Side-chain preferences of a nanobody against a ribosomal subunit interface protein

The target is a ribosomal subunit interface protein from an unclassified bacterium, and the sequence here may be one domain of it. The site lies mostly on its beta strands, including an exposed strand edge near the amino terminus.

Target sequence: MKIVYYLKNLKNLPQGVVDFIKRKSKKLEKIEEKEGEGILEIELRKDKETKEKSGIYKVKVIFDTPKRTANIIWGFGKNFYQAINDAFKKLYRSLRR

Starting nanobody, 126 residues: QVQLVESGGGLVQAGDSLRLSCAASGRTSSIDVMAWFRQAPGKEREFVAAIIWRARSTYYADSVRGRFTISKDNAKNTVNLRMNSLKSEDTAIYYCAADDRDVVILLSDPSSYNYWGQGTQVTVSS

Predicted starting complex, target first:
């Protein structure tokens, strides 16, 4: 499985965030066994429109295989870990259906 | 090996449109990502746009969003960059880049790409 990152309004991709995404994506490997090699697209952004210090962290997730049409999933949170959790929870729910 | 050849550069006036093409040849069946970068004199190479080959998802630098469109040609191993509403700040050498092997790719980082074209010059005059 290839993981592709895009950063918006961020200078760097922290290794801890990468490691967390890799752990969250592990269950996708079972889908790849059935559907072929997948591509996981991750966009990490912090919304500039939020002026409060808490901010809104957003993570876009797209999982594509040769056998399915990818849906765009957005996760949100007060930090990237919460946003990633939200995105992957929604992704796995969508893949069961 | 993959070879990339850019074309379509030239001299245009501010407000004009221009279309760049990047033709890929060689072992192209494994290409996952293609991107455009640009480099102005005295500046570092900067990300312009990328397309995920299979999913056709597109990504743009903020400086070009809404003006530039990246697309792929279904009949060919070719990626296009349509550039509208050109500004003098768009003056640069435009490079096509591709990646075919990495497990982890940061789209905006030139070091993520292992194949590069020789570039095509775009000059925007007032």
């Amino acid at each position: 499985m290839k993981i592709v990152y895009y950063l918006k309004n961020l200078k760097n991709l922290p290794q801890g965030v990468v490691d967390f995404i890799k752990r969250k994506s592990k269950k996708l490997e079972k889908i790849e066994e059935k559907e072929g090699e997948g591509i996981l697209e991750i966009e990490l952004r912090k919304d500039k429109e939020t002026k409060e210090k808490s901010g809104i962290y957003k993570v876009k997730v797209i999982f594509d295989t040769p056998k399915r049409t990818a849906n765009i999933i957005w996760g949100f949170g007060k930090n990237f870990y919460q946003a990633i959790n939200d995105a992957f929870k929604k992704l796995y729910r969508s893949l069961r259906r | 090996q993959v070879q990339l050849v850019e074309s379509g550069g030239g001299l245009v006036q501010a407000g004009d449109s221009l279309r760049l093409s990047c033709a890929a040849s060689g072992r192209t069946s494994s290409i996952d990502v293609m991107a455009w970068f640009r480099q102005a004199p005295g500046k570092e190479r900067e990300f312009v746009a990328a397309i995920i080959w299979r999913a056709r998802s597109t990504y743009y630098a903020d400086s070009v969003r809404g003006r530039f469109t990246i697309s792929k040609d279904n009949a060919k191993n070719t990626v296009n960059l349509r550039m509208n509403s050109l500004k003098s700040e768009d003056t640069a050498i435009y490079y096509c880049a591709a990646d075919d092997r990495d497990v982890v790719i940061l789209l905006s980082d030139p070091s993520s790409y292992n194949y590069w074209g020789q570039g095509t010059q775009v000059t925007v005059s007032s």

All structures and outcomes here are computed predictions, not measurements. Numbering runs sequentially along each chain and follows no antibody scheme, and every edit is made to the binder.

In the starting model, the binder's CDR3 loop pairs backbone to backbone with target Ile3 and Tyr5. In CDR2, binder Ser57 and Tyr59 hydrogen bond to target Glu41, and binder Arg54 forms a salt bridge with target Asp64. Binder Asp32 and Asp99 both pair with target Lys2. This design is the current lead until a variant beats it.

Would Arg54 to Leu, Ala55 to Arg and Leu107 to Phe together make binding worse or better? Far worse, by prediction. In the current lead, binder Arg54 pairs with target Asp64, binder Ala55 only grazes the surface, and binder Leu107 rests against target Val4 and Tyr6. The variant cannot be placed reliably on the target, and no single edit can be blamed.

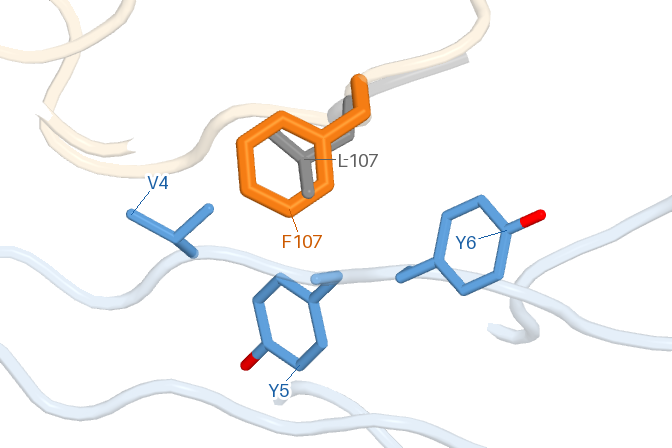
Leu107 to Phe beside target Val4, Tyr5 and Tyr6, with the old side chain gray, the new one orange and target residues blue. These views use one predicted model apiece and draw its polar contacts as dashes; the description keeps to bonds found in a majority of the models.

How would you describe the impact of Ile105 to Arg? Negligible, in the model. Arginine keeps the backbone hydrogen bonds to target Ile3 and Tyr5, but gives up packing against target Lys2 and Val4 and puts a like charge near that lysine. The binder also loses its Asp99 salt bridge and Val103 backbone bond. Position 105 may contribute mainly through its backbone, and the edit is not carried forward.

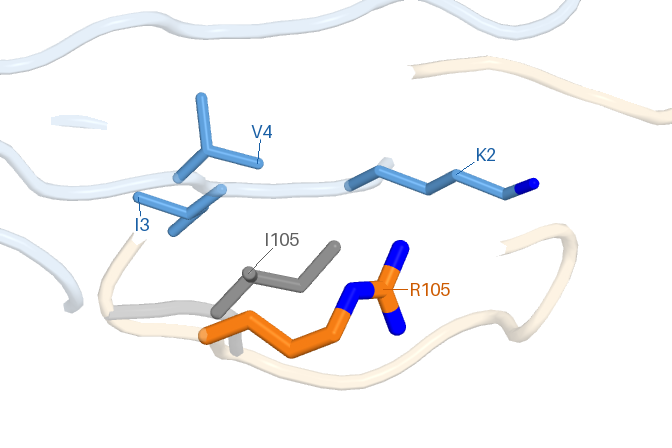
Ile105 to Arg, with target Lys2, Ile3 and Val4.

Is Arg54 to Ile an improvement or a regression over the current lead? A predicted regression. Besides pairing with target Asp64, the arginine hydrogen bonds to the backbone of target Glu37 and lies against target Ile39 and Pro66. Isoleucine makes no lasting contact, probably because it lacks both the reach and the charge.

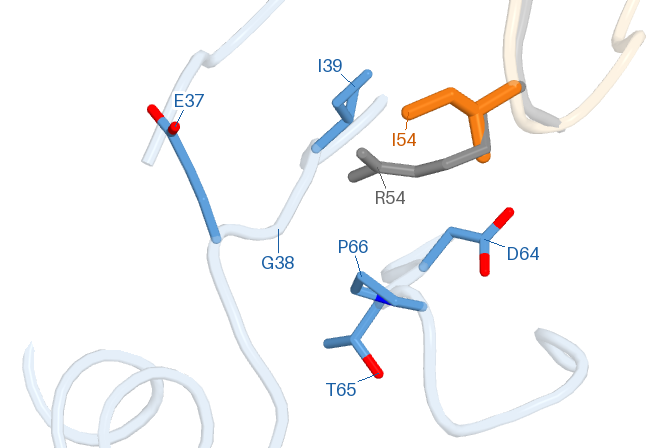
Arg54 to Ile near target Glu37, Ile39, Asp64 and Pro66.

Would Tyr59 to His hurt how this binder sticks? Yes, it is predicted to hurt badly. Like tyrosine, histidine touches target Tyr6 and hydrogen bonds to target Glu41, but binder Arg54 loses its hold on target Asp64 and Pro66. The smaller ring may shift how CDR2 sits, though the contacts do not fully explain so large a drop.

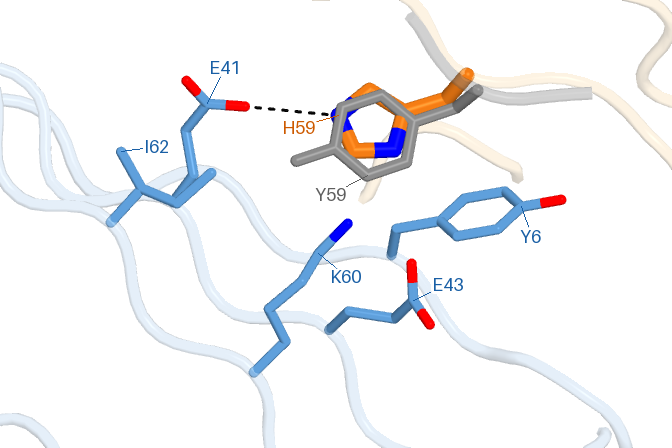
Tyr59 to His among target Tyr6, Glu41, Glu43 and Lys60.

Does Asp102 to Glu outperform the current lead? No, they are expected to perform alike. A hydrogen bond from this residue's backbone to target Lys2 gives way to glancing contact with target Met1, Lys2 and Glu37. That bond appears dispensable, and the current lead stays.

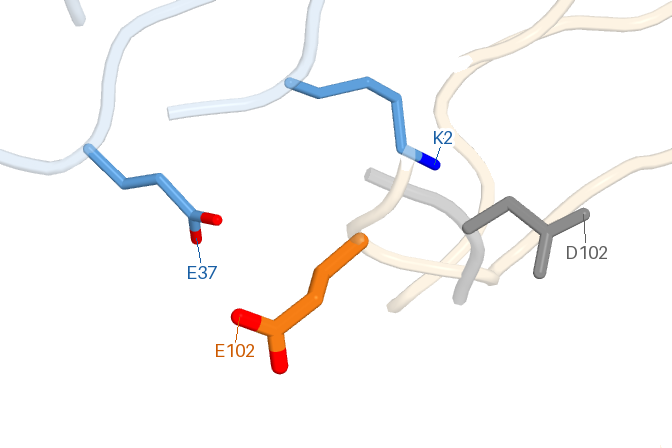
Asp102 to Glu, with target Lys2 and Glu37.

Val103 to Trp: keep or toss? Either would do, as predicted binding hardly changes, and valine stays. Valine's backbone bonds to that of target Ile3, whereas tryptophan only brushes target Lys2 and Ile3. The large ring seems to find no surface to cover.

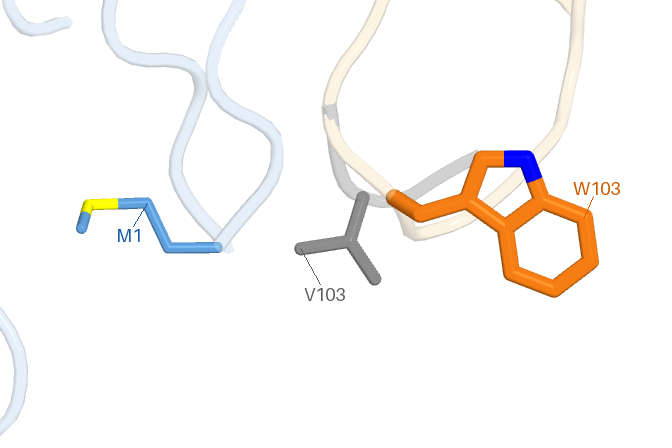
Val103 to Trp near target Met1.

Hypothetically, would Ser57 to Glu make binding worse or better? Worse, the model says. Serine's hydrogen bond to target Glu41 becomes simple packing against target Glu41 and Ile62, and binder Arg54 loses its salt bridge. The likely trouble is that a small hydrogen bond donor has been replaced by a carboxylate facing another carboxylate.

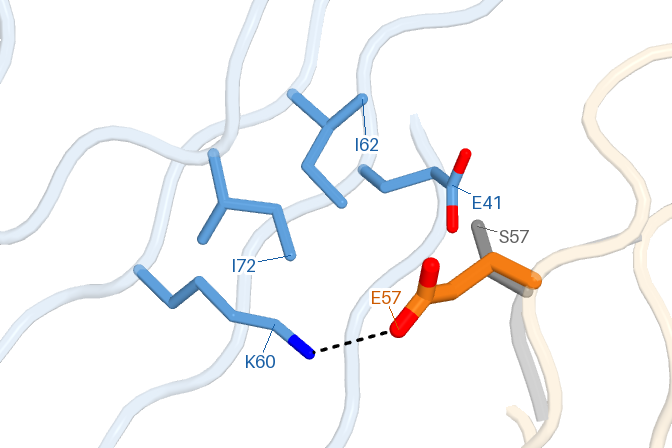
Ser57 to Glu beside target Glu41, Lys60 and Ile62.

What is the impact of combining Tyr59 to Leu, Asp99 to Trp and Leu107 to Phe? Strongly negative, by prediction. The edits remove the hydroxyl that bonds to target Glu41, remove a charge paired with target Lys2, and add bulk beside target Val4 and Tyr6. No dependable bound arrangement emerges, and this round cannot separate their effects.

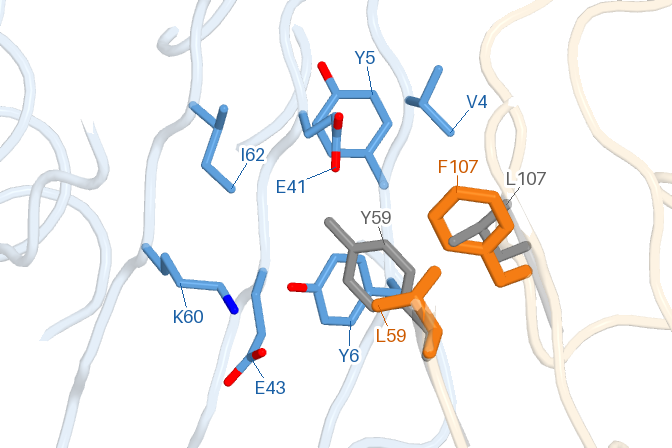
Leu107 to Phe and Tyr59 to Leu, with target Val4, Tyr6 and Glu41.

In terms of binding, is Asp32 to Tyr an improvement or a regression? A predicted improvement, and it becomes the current lead. This CDR1 residue still touches target Lys2 and Ile39 and now reaches target Val4 too. Neither it nor binder Asp99 retains a salt bridge to the lysine. Covering this nonpolar patch with a ring is plausibly worth more than those charge pairs, which must compete with water.

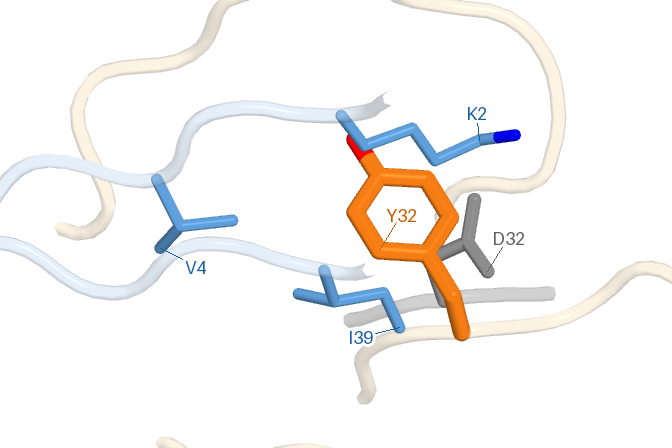
Asp32 to Tyr beside target Lys2, Val4 and Ile39.

Would Ser57 to Pro, Tyr59 to Trp and Asp102 to Glu hurt binding? Yes, the predicted loss is large, and the model finds no convincing placement. Asp102 to Glu was harmless alone in the starting design, so suspicion falls on the other edits. Both remove hydroxyls that bond to target Glu41, and proline also constrains the backbone.

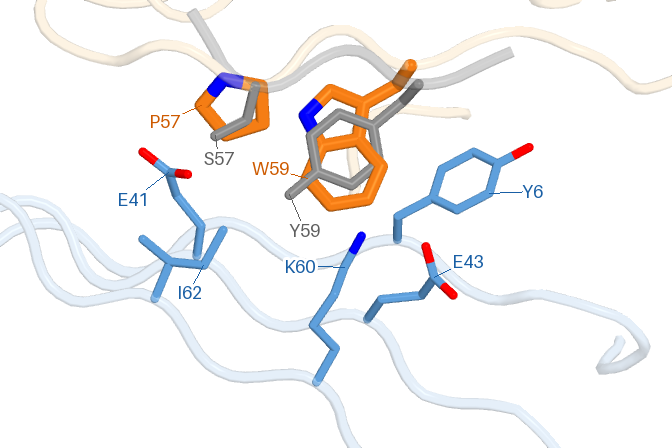
Tyr59 to Trp and Ser57 to Pro near target Tyr6, Glu41 and Ile62.

Does Tyr59 to Arg outperform the current lead? No, it is computed to fall far short. Arginine still lies against target Tyr6, and it replaces tyrosine's hydrogen bond with salt bridges to target Glu41 and Glu43, but it also approaches the positive target Lys60. Repulsion may contribute, yet histidine also fared badly, which suggests a need for tyrosine's particular shape and hydroxyl.

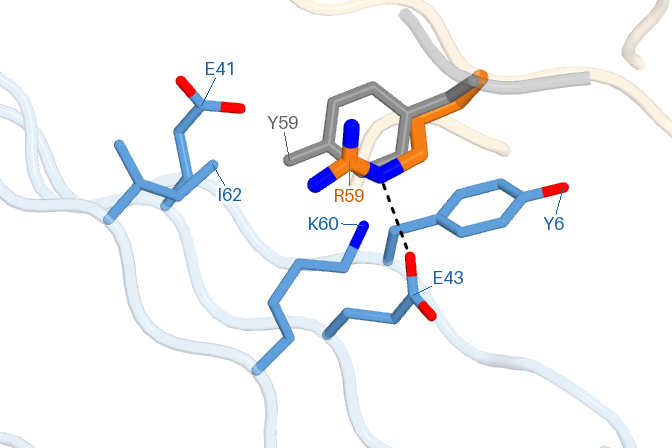
Tyr59 to Arg among target Tyr6, Glu41, Glu43 and Lys60.

Ile52 to Glu, Tyr59 to Leu and Val103 to Thr: keep or toss? Toss, since modelled binding worsens sharply and the complex becomes uncertain. Binder Ile52 sits against target Val4, Ile39 and Glu41, probably a poor setting for an acid. The ring and hydroxyl of binder Tyr59 also go, while threonine could in principle keep valine's backbone bond. Each edit's share is unknown.

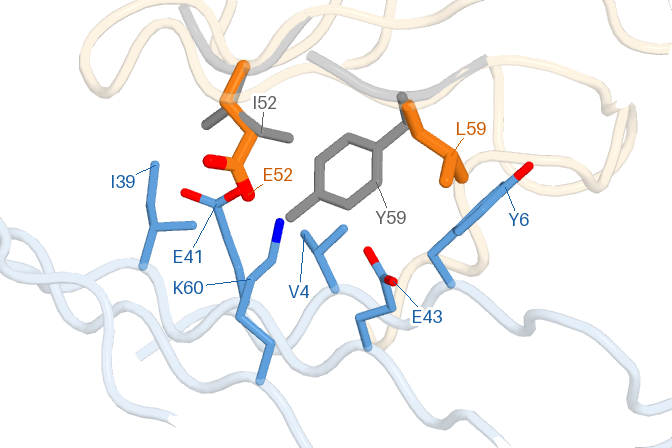
Ile52 to Glu and Tyr59 to Leu, laid onto the earlier design's pose, with target Val4, Tyr6, Ile39 and Glu41.

Would Val103 to Ile make binding worse or better? Neither, by prediction, so valine stays. Both residues bond through their backbone to target Ile3. Together with the tryptophan round, this suggests that the side chain here matters little.

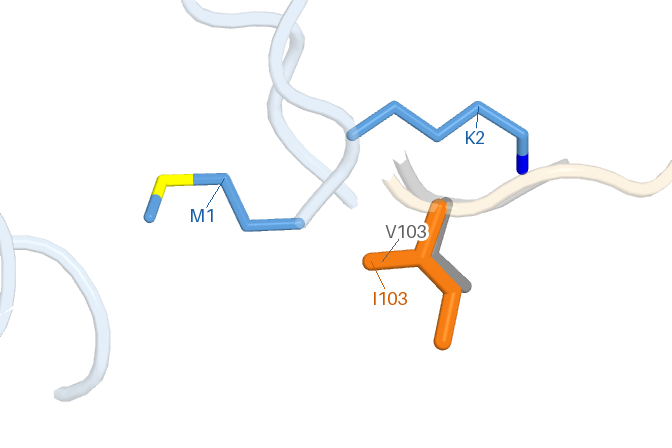
Val103 to Ile, with target Met1 and Lys2.

How would you describe the impact of Ala55 to Thr, Val104 to Ser and Ile105 to Arg? Negligible, as computed, and the current lead stands. Threonine adds a hydrogen bond to target Glu41, serine stays against target Tyr5, and arginine loses the packing with target Val4. Elsewhere, binder Arg54 gains a bond to the backbone of target Asp64, and binder Asp102 pairs with target Lys2 but nears target Glu37. Binder Val103 loses its backbone bond. Gains and losses may cancel.

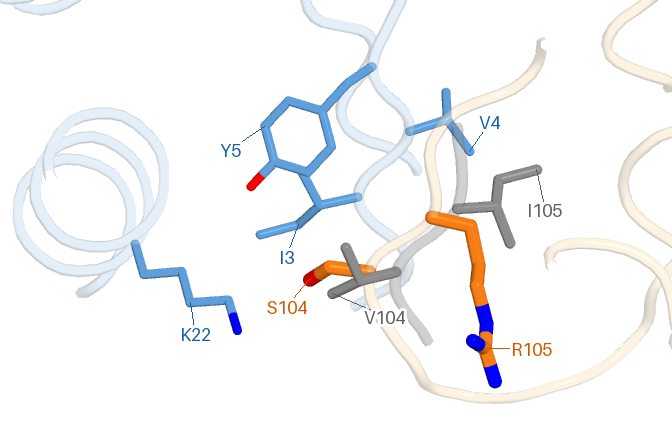
Ile105 to Arg and Val104 to Ser near target Ile3, Val4, Tyr5 and Lys22.

Is the variant with Ala55 to Thr, Val104 to Glu and Ser108 to Gln an improvement or a regression? A predicted improvement, and all three edits join Tyr32 in the current lead. Threonine again bonds to target Glu41, and binder Arg54 again gains its bond to the target backbone. Glutamate keeps valine's packing against target Tyr5, adds a hydrogen bond to it and forms a salt bridge with target Lys22. Where serine had no stable contact, glutamine lies against target Tyr6 and Leu7 and bonds to the latter's backbone. Longer polar side chains seem to reach new partners, though no edit can take the credit alone.

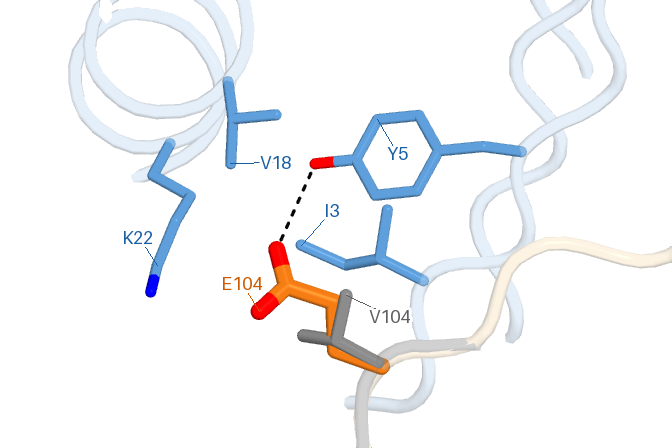
Val104 to Glu among target Ile3, Tyr5, Val18 and Lys22.

Would Tyr59 to His, Asp102 to Gly and Leu106 to Asp hurt how the binder sticks? Yes, they are expected to hurt a great deal. Histidine stays against target Tyr6 but loses the bond to target Glu41. Aspartate scarcely meets target Tyr5 and Leu7, which leucine covered, and binder Gln108 loses its packing with that same Leu7. Glycine gains a backbone bond to target Lys2. Histidine was already damaging alone, so the cost of the aspartate is unclear.

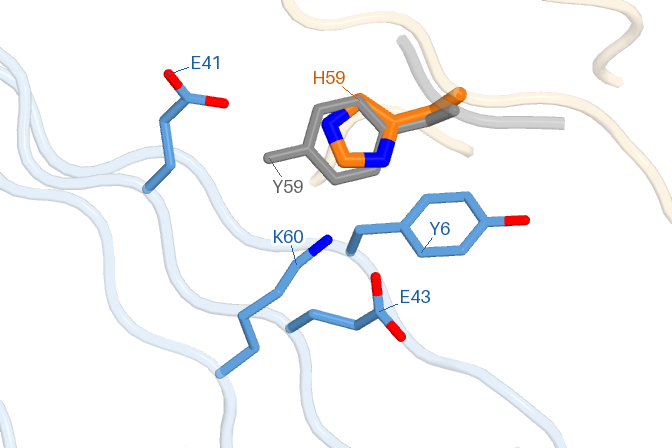
Tyr59 to His beside target Tyr6, Glu41, Glu43 and Lys60.

Does Arg101 to Ser outperform the current lead? No, the model has them performing alike, and arginine stays. Neither side chain makes sustained contact with the target, so there is presumably little to gain or lose.

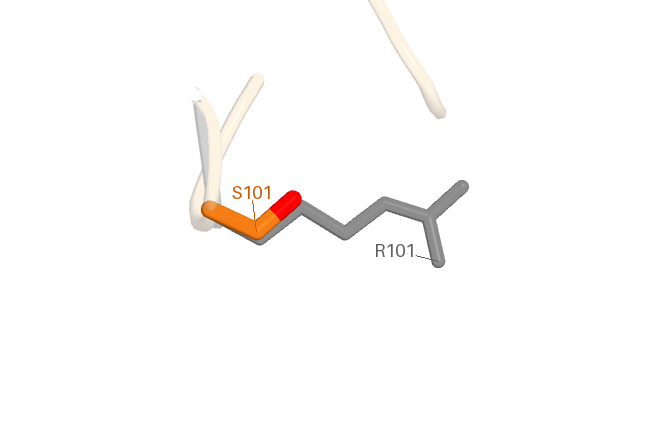
Arg101 to Ser, with no target residue close enough to draw.

The best design overall carries Asp32 to Tyr, Ala55 to Thr, Val104 to Glu and Ser108 to Gln. It is predicted to bind far better than the start, and its interface is modelled with confidence.

Final sequence: QVQLVESGGGLVQAGDSLRLSCAASGRTSSIYVMAWFRQAPGKEREFVAAIIWRTRSTYYADSVRGRFTISKDNAKNTVNLRMNSLKSEDTAIYYCAADDRDVEILLQDPSSYNYWGQGTQVTVSS

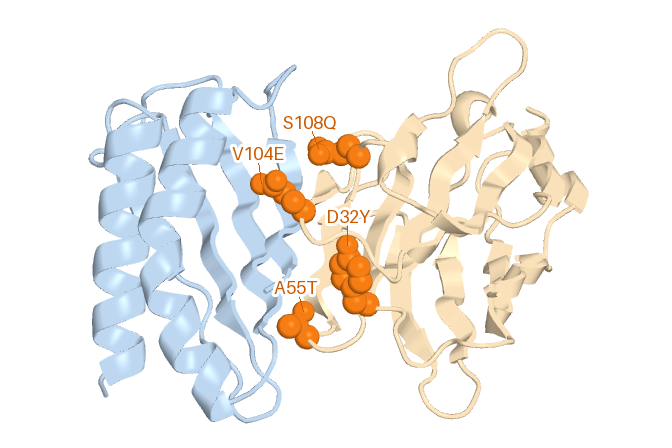
The whole final complex, with the target pale blue, the binder pale orange and side chains that differ from the start as orange spheres.

The predictions favor a binder that pairs its CDR3 backbone with target Ile3 and Tyr5 and covers the adjoining strand with nonpolar side chains, as binder Leu106 and Leu107 do. Long polar residues flank these in the best design, with binder Glu104 reaching target Lys22 and binder Gln108 reaching target Leu7, although their benefit is seen only together with binder Thr55. At binder position 32, tyrosine is preferred to aspartate, even beside target Lys2.

In CDR2, the predictions favor hydroxyls around target Glu41, supplied by binder Ser57, Tyr59 and perhaps Thr55, with nonpolar Ile52 alongside and a long, positive Arg54 reaching target Asp64. Above all they argue against replacing binder Tyr59, since every variant without it fares far worse. An acid at binder position 57 and a short nonpolar residue at 54 are also disfavored. Acids at 52 or 106 and phenylalanine at 107 are suspect, but appear only alongside other edits. Binder positions 101, 102, 103 and 105 tolerate the single edits tried, with no predicted gain.